# Fitting two helices to a YbhB/YbcL family protein

How do you hold on to a surface made mostly of loops? The site on our target, a YbhB/YbcL family Raf kinase inhibitor-like protein from Caulobacteraceae, mixed prolines and other oily side chains with polar groups and positive charges. A binder had to cover the greasy parts while leaving the polar ones with partners or access to water.

The target sequence: MLEKVPAPIGRVLESVRAGMDKLVWADAAVQAPDTIVVESAAFVEDGAMSALFTADGEGVSPPLAWRGVPAGATALILVVEDADSPTPAPFVHALAYGFSPEDQALAAGALSGALGDTGDPAMGQNTYGKARYLPPDPPTGHGPHRYVFQLYALDREPDLPAAASKHQVVEALKGHVIARGRLIGVYERPG

The starting design, a 64-residue minibinder: QERDDFEEFVEEFFEFIEDLFRRSIRDDDDDDDDDDRRRRRILLIVAALLLLLALIYAYYEDDR

Computed backbone of the complex, before any changes:
């Protein structure tokens, strides 16, 4: 979609980035031990993400796995944000919840609706208001974007509706996160 | 009535652009040699407005 934005526009905006300090991760109310390991079979920490997972390819969500979920956890929430979107707040690419509170793995496409017919996991709204994974679509010429896959373990079951808003998800996290972890994948549409 | 996440996002982005515009006006009153800084800020405002329009277009195109 944003591939139609001319590269000079992306270059002008290069210094305009939401920032790591605007992520849900940065909120004082969700601080907890960083003891959950989040990883992907498709890329390493700070590594390049395949175009397969972006608007330049099929746009399916990447595979994810996590371990180190503490015994006291009763719920897990996954938040995926673009720390470098040229916007005042990070673009939300996925909100997912309703996971079993345990170590597990998600197949590629699990957040994209390819497996959504089974109803697992429940999805909140991306920035376009859709309850599904929004593929990365960074402006051409803007430089690399960090996509931050954040997993939060909670000590209570949140009361979240289907297609919950970011605000509802954040409110459910506040004061209840007992462990967390993240994985950063990088993607750039050169121009 | 609760706004959807996109409406809130657009409002915050527009406020950000307004803030850049206010700073551009204030810097003109400083009467200094930073014409390049002023031009850069104006370019940023124009680029940010074009990006916002592209995002709004993408929102409505994706909604079909």
């Amino acid at each position: 979609m944003l591939e139609k934005v001319p590269a000079p526009i992306g270059r002008v905006l290069e210094s305009v980035r939401a920032g790591m300090d605007k992520l849900v991760w940065a909120d004082a109310a969700v601080q907890a031990p960083d003891t959950i390991v989040v990883e992907s079979a498709a890329f390493v920490e700070d590594g390049a993400m395949s175009a397969l997972f972006t608007a330049d390819g099929e746009g399916v969500s990447p595979p994810l796995a996590w371990r180190g979920v503490p015994a006291g956890a009763t719920a897990l929430i996954l938040v995926v944000e673009d720390a470098d979107s040229p916007t005042p707040a990070p673009f939300v690419h996925a909100l997912a919840y309703g996971f079993s509170p345990e170590d597990q793995a998600l197949a590629a496409g699990a957040l994209s609706g390819a497996l959504g017919d089974t109803g697992d996991p429940a999805m909140g709204q991306n920035t376009y208001g859709k309850a599904r994974y929004l593929p990365p679509d960074p402006p051409t010429g803007h430089g690399p974007h960090r996509y931050v896959f954040q997993l939060y373990a909670l000590d209570r079951e949140p009361d979240l509706p289907a297609a919950a808003s970011k605000h509802q998800v954040v409110e459910a996290l506040k004061g209840h996160v007992i462990a967390r972890g993240r994985l950063i994948g990088v993607y750039e549409r050169p121009g | 009535q609760e706004r959807d996440d996109f409406e809130e996002f657009v409002e915050e982005f527009f406020e950000f652009i307004e803030d850049l515009f206010r700073r551009s006006i204030r810097d003109d009153d400083d009467d200094d040699d930073d014409d390049d800084r002023r031009r850069r800020r104006i370019l940023l405002i124009v680029a940010a407005l074009l990006l916002l329009l592209a995002l709004i277009y993408a929102y409505y195109e994706d909604d079909r």

Every structure and binding outcome here came from computation, and none from experiment.

In the starting model, the binder's first helix laid a row of phenylalanines against the target, mainly on the loops around Thr87 and Tyr128. Its second helix ran along the target's N-terminal region and ended in aspartates paired with the target's Lys130 and Arg132. A script chose the substitutions, and each trial was built on the running best and compared with it.

## Trial 1: F9L

Let us begin in the first helix, where binder Phe9 packed against the target's Thr87, Phe91 and Thr127. With leucine in its place, predicted binding was about the same, and the starting design remained the running best.

Leu9 kept the target's Thr87 and Phe91 but lost Thr127. A smaller hydrophobic side chain apparently did enough of the ring's job.

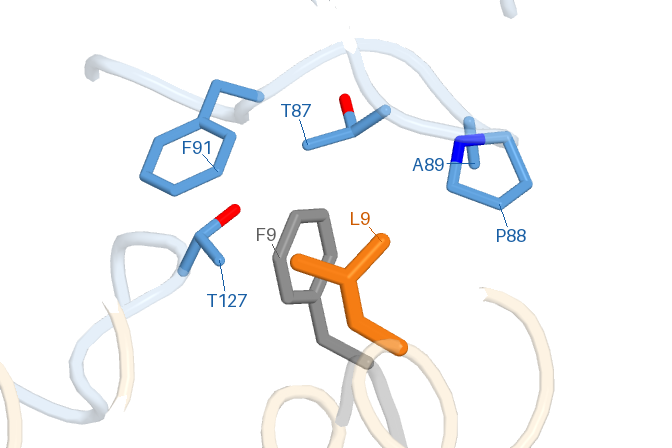
F9L beside target Thr87, Phe91 and Thr127, with the old side chain in gray, the new one in orange and target residues in blue. Throughout, dashed lines are the polar contacts of just the one model drawn; the discussion ignores those that don't recur across predictions.

## Trial 2: F6Y and E12K

Binder Phe6 rested on the target's Thr127 and Tyr128, while Glu12 only grazed its Pro88 and Ala89. Changing them to tyrosine and lysine was predicted to diminish binding sharply, and the pair was dropped.

The model could no longer place the binder reliably. The added hydroxyl may have been hard to accommodate, or the charge reversal unfavorable, but we cannot separate the two.

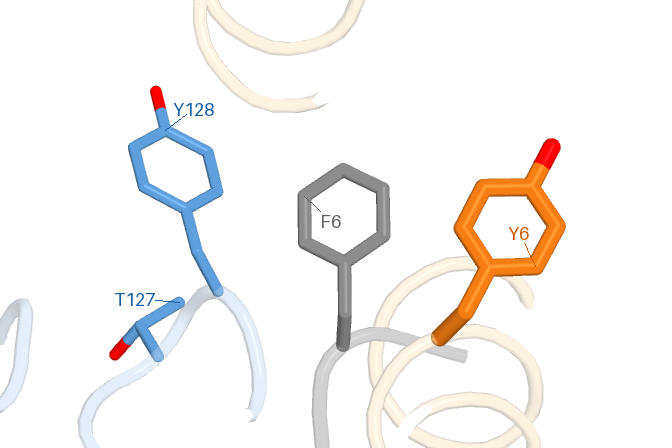
F6Y near target Thr127 and Tyr128, with the variant laid onto the earlier design's pose.

## Trial 3: F9W and E12W

Here tryptophan replaced both binder Phe9, which sat on the target's Thr87, Phe91 and Thr127, and Glu12, at the edge of its Pro88 and Ala89. This variant was expected to be a far weaker binder and was set aside.

No trustworthy arrangement of the complex emerged. Two bulky rings a helical turn apart could have crowded the same target loop, though either alone might have been responsible.

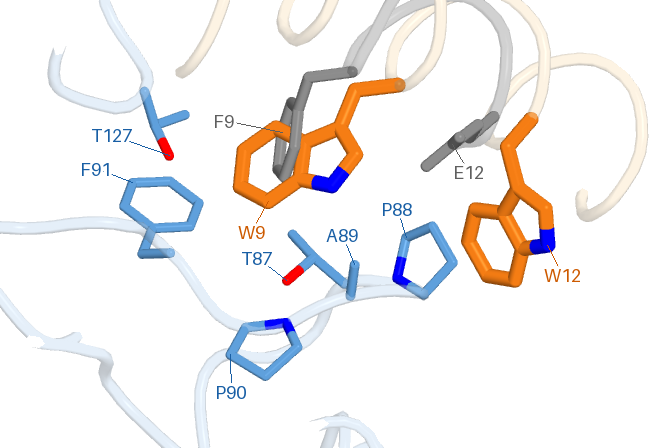
F9W and E12W beside the target's Thr87 to Phe91 stretch and Thr127.

## Trial 4: R3K and Y59K

Binder Arg3, in a loop, had no lasting contact with the target, whereas Tyr59, in the second helix, packed on the target's Tyr128. Both became lysine. Predicted binding was stronger, and this design became the running best.

Lys59 still lay against the target's Tyr128 and now also hydrogen-bonded to its backbone, while binder Asp62 gained packing on the same tyrosine. Lysine suits such a spot, with a carbon chain for packing and an amine for a backbone carbonyl. Since Lys3 made no steady contact, position 59 seemed the likelier source of the gain, although it was not isolated.

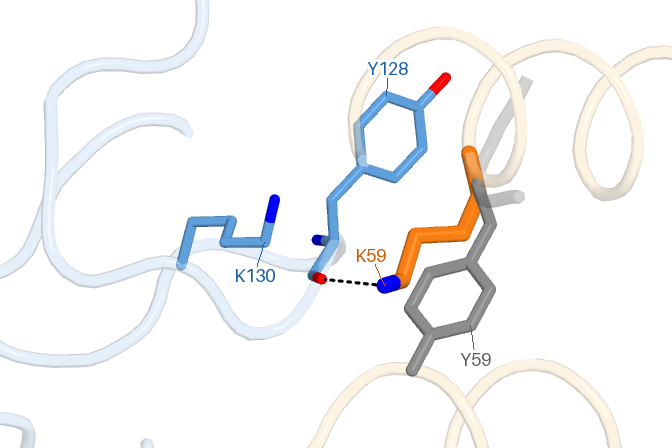
Y59K next to target Tyr128 and Lys130.

## Trial 5: K59M and E61I

Next, methionine replaced binder Lys59, with its packing and hydrogen bond at the target's Tyr128, and isoleucine replaced Glu61, which leaned on the target's Met1. Predicted binding was much weaker, so neither was kept.

The binder's placement became uncertain. Methionine has roughly lysine's length without its amine, which offered one explanation, but the isoleucine could also have contributed.

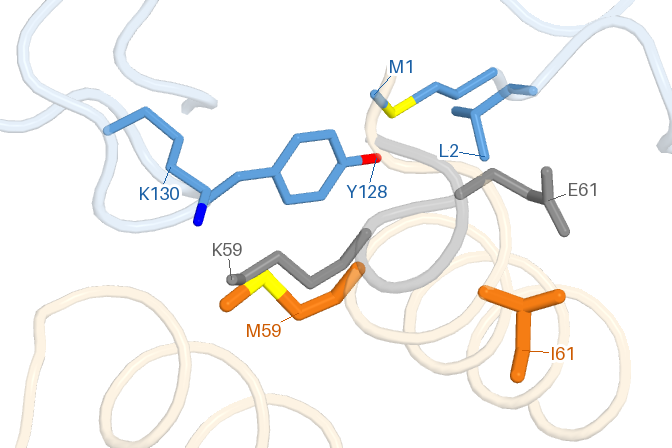
K59M and E61I with target Met1, Leu2, Tyr128 and Lys130.

## Trial 6: F16L

Back in the first helix, binder Phe16 packed on the target's Pro88. Substituting leucine was predicted to diminish binding, and the phenylalanine stayed.

Leu16 also packed on that proline, so the contacts alone did not explain the loss. Aromatic faces stack well against proline rings, and leucine may have been a poorer match.

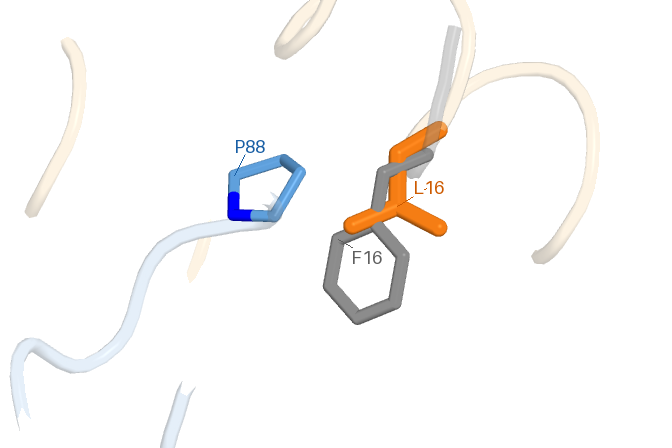
F16L against target Pro88.

## Trial 7: K59I

Binder Lys59, packed and hydrogen-bonded to the target's Tyr128, now changed on its own to isoleucine. The result was expected to be a much weaker binder, leaving the running best in place.

Without a dependable model of the complex, we could only infer why. Isoleucine is short, branched and unable to hydrogen-bond through its side chain. Tyrosine and lysine, both compatible with this position, offered longer reach and a polar tip.

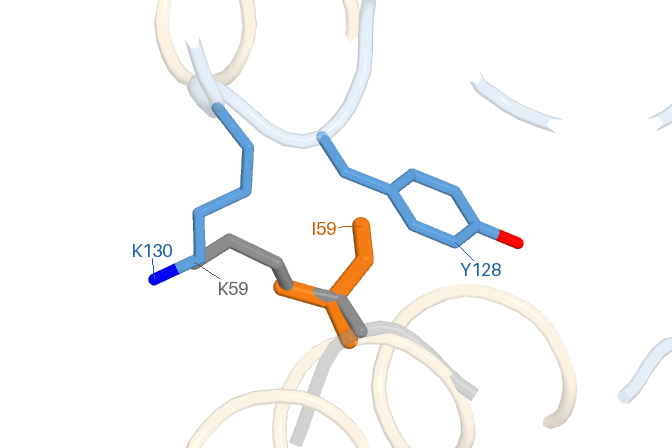
K59I beside target Tyr128 and Lys130.

## Trial 8: F9A and L50M

This trial put alanine at binder Phe9, which covered the target's Thr87, Phe91 and Thr127, and methionine at Leu50, which touched its Ile9. Together they were predicted to diminish binding greatly, and both were discarded.

The model settled on no convincing complex. Alanine might have left a hollow that leucine could still fill, though a cost from Met50 could not be excluded.

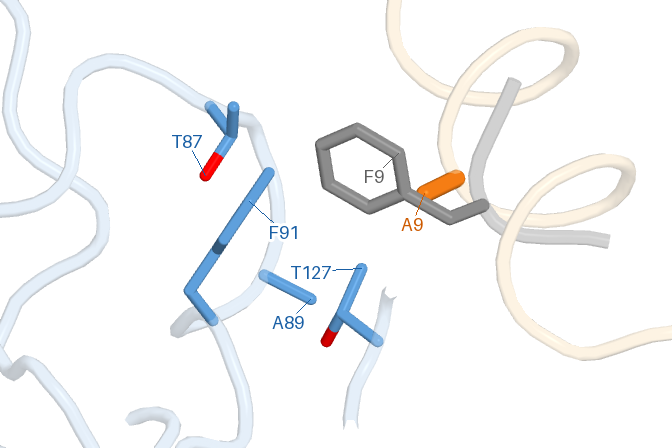
F9A with target Thr87, Ala89, Phe91 and Thr127.

## Trial 9: D5G

Binder Asp5 packed on the target's Gln125 and Ser165 and made hydrogen bonds with Gln125 and the backbone of Lys166. Glycine removed the side chain altogether. Predicted binding was essentially unchanged, and the substitution was not adopted.

Gly5 merely brushed the target's Thr127, while binder Asp62 gained a backbone hydrogen bond to target Lys130. Perhaps the lost bonds had been worth little because water could replace them.

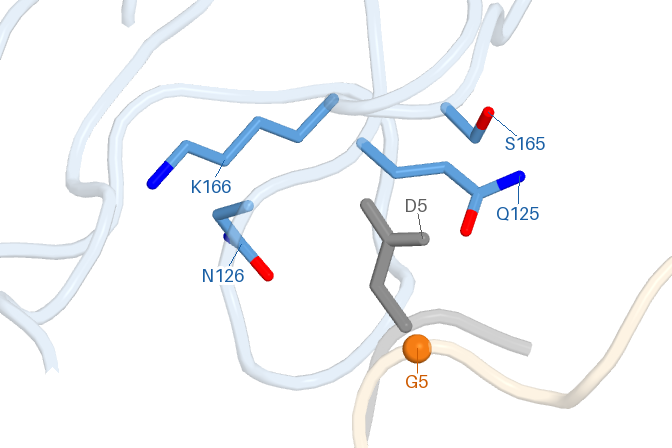
D5G near target Gln125, Asn126, Ser165 and Lys166.

## Trial 10: A47Y and L51F

Now to the second helix, where binder Ala47 touched the target's Val12 and Leu13, and Leu51 its Leu13 and Pro86. With tyrosine and phenylalanine respectively, the design was expected to be a comparable binder, and the running best stood.

Tyr47 added the target's Ile9, and Phe51 added its Leu2 and Pro139. The wider contact brought no clear benefit, possibly because one substitution offset the other.

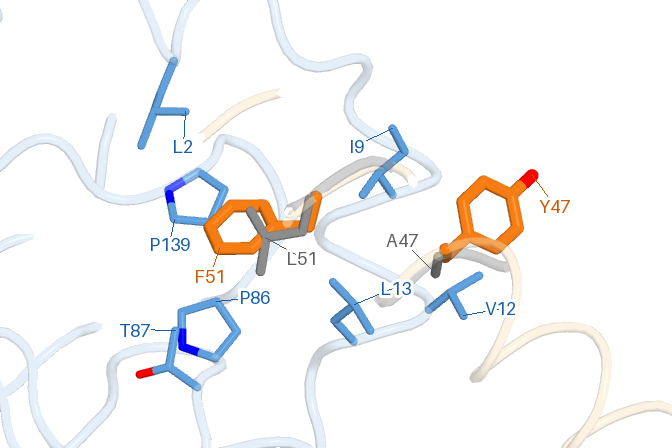
A47Y and L51F among target Leu2, Ile9, Val12, Leu13, Pro86 and Pro139.

## Trial 11: E61L

Binder Glu61, resting on the target's Met1, became leucine. Predicted binding hardly moved, so glutamate was retained.

Leu61 scarcely reached that methionine, and binder Tyr57 lost its contact with it. Position 61 therefore seemed peripheral, which cast more suspicion on K59M in trial 5.

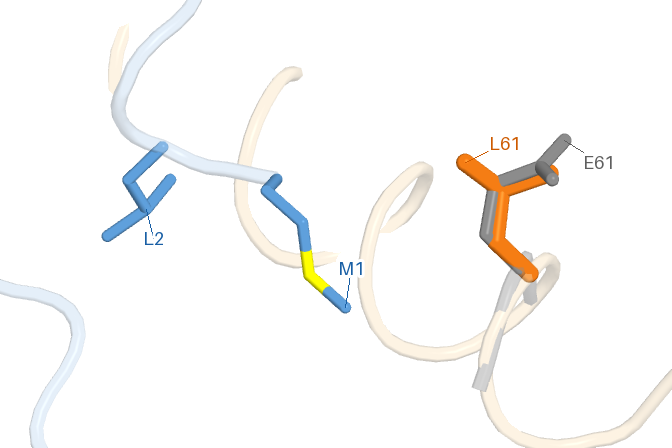
E61L beside target Met1 and Leu2.

## Trial 12: L51V

Valine was tried in place of binder Leu51, which packed on the target's Leu13 and Pro86. The substitution was predicted to leave binding about level and was not carried forward.

Val51 only skimmed the target's Leu2, Leu13, Pro86 and Thr87. That so little changed suggested leucine had contributed modestly.

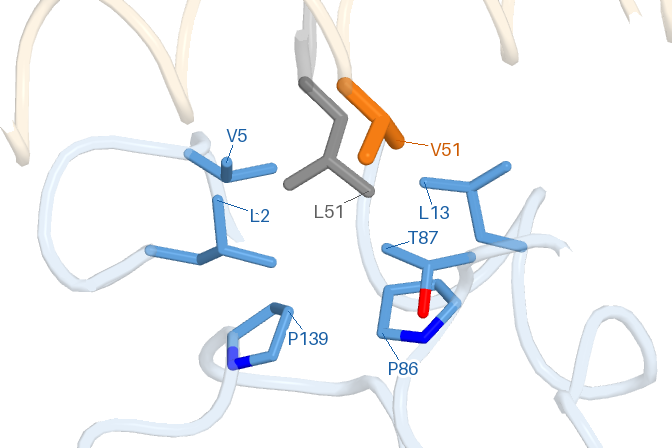
L51V facing target Leu2, Leu13, Pro86 and Thr87.

## Trial 13: L51Y

The same binder Leu51, on the target's Leu13 and Pro86, was then replaced by tyrosine. This was predicted to boost binding, and it joined the running best.

Tyr51 kept both contacts and extended to the target's Leu2, Val5 and Pro139, plausibly filling a hydrophobic recess that leucine and valine left open. Phenylalanine had reached all of these except Val5 without a gain. Tyrosine's extra length may have mattered, but A47Y clouded that comparison.

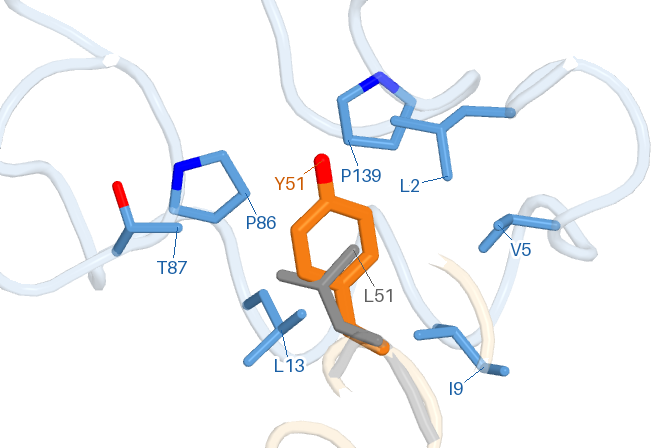
L51Y among target Leu2, Val5, Leu13, Pro86 and Pro139.

## Trial 14: E8L

Binder Glu8, in the first helix, had no persistent partner on the target. After substitution with leucine, predicted binding was much as before, and the running best was unchanged.

Leu8 found no partner either, so its hydrophobic surface presumably had nothing to cover.

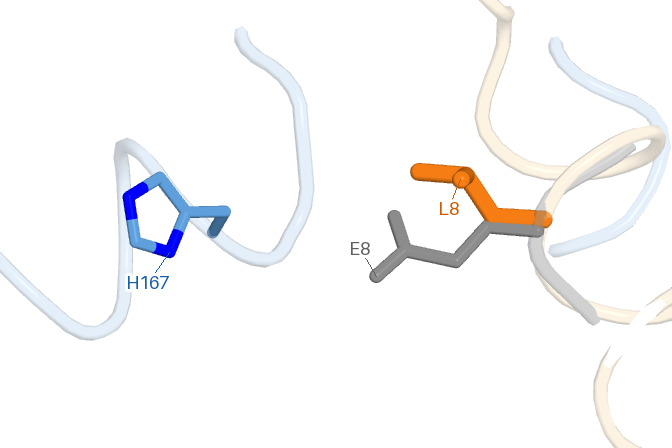
E8L with target His167.

## Trial 15: D62I

Binder Asp62 packed on the target's Tyr128, formed salt bridges with its Lys130 and Arg132, and made a backbone hydrogen bond to Lys130. The isoleucine variant was expected to be a stronger binder and became the running best.

Ile62 gave up those polar interactions and packed on the target's Met1, Tyr128 and Lys130. Binder Ala58 shifted its contact from target Leu2 to Tyr128. Covering nonpolar surface probably outweighed the salt bridges, which often gain little near water, and binder Asp63 still paired with target Lys130.

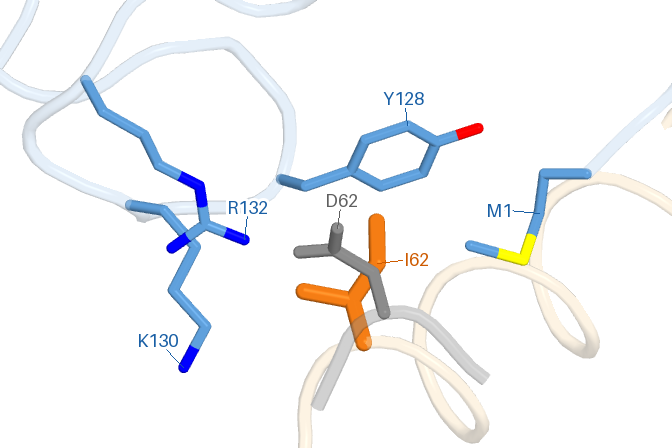
D62I with target Met1, Tyr128, Lys130 and Arg132.

## What this target wants from a binder

The overall best design carried R3K, L51Y, Y59K and D62I. Its interface was modelled with confidence, and its predicted binding was far stronger than the starting design's.

The final sequence: QEKDDFEEFVEEFFEFIEDLFRRSIRDDDDDDDDDDRRRRRILLIVAALLYLLALIYAKYEIDR

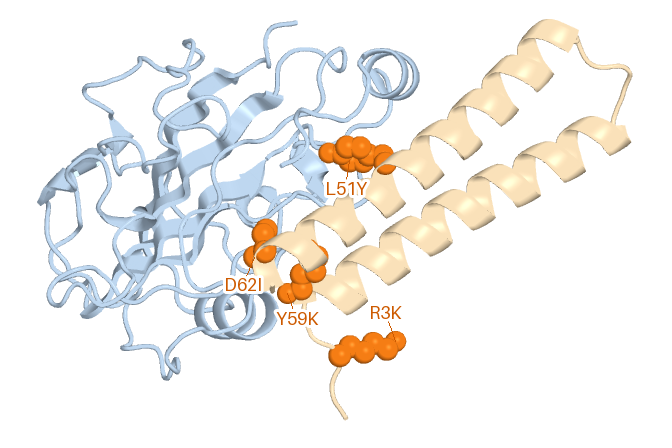
The final complex, with the target in pale blue, the binder in pale orange and side chains that differ from the start as orange spheres.

So what did the predictions favor? On the binder's first helix, they favored a hydrophobic face of Phe6, Phe9, Phe13 and Phe16, covering the target's Thr87 to Phe91 loop, Thr127 and Tyr128. Position 9 tolerated leucine, whereas position 16 preferred its ring.

On the second helix, they favored tyrosine at 51 in the recess between the target's Leu2, Leu13 and Pro86, flanked by nonpolar binder residues at 47, 50, 55 and 58. Around the target's Tyr128, they favored lysine at binder position 59 for its reach and polar tip, and isoleucine at 62 for packing. The binder's Asp5, Glu8 and Glu61 could each be changed with little predicted effect.

The predictions argued against isoleucine, and probably methionine, at binder position 59. They also warranted caution with tyrosine at 6, alanine or tryptophan at 9, and lysine or tryptophan at 12, although each of these was seen only alongside a second substitution.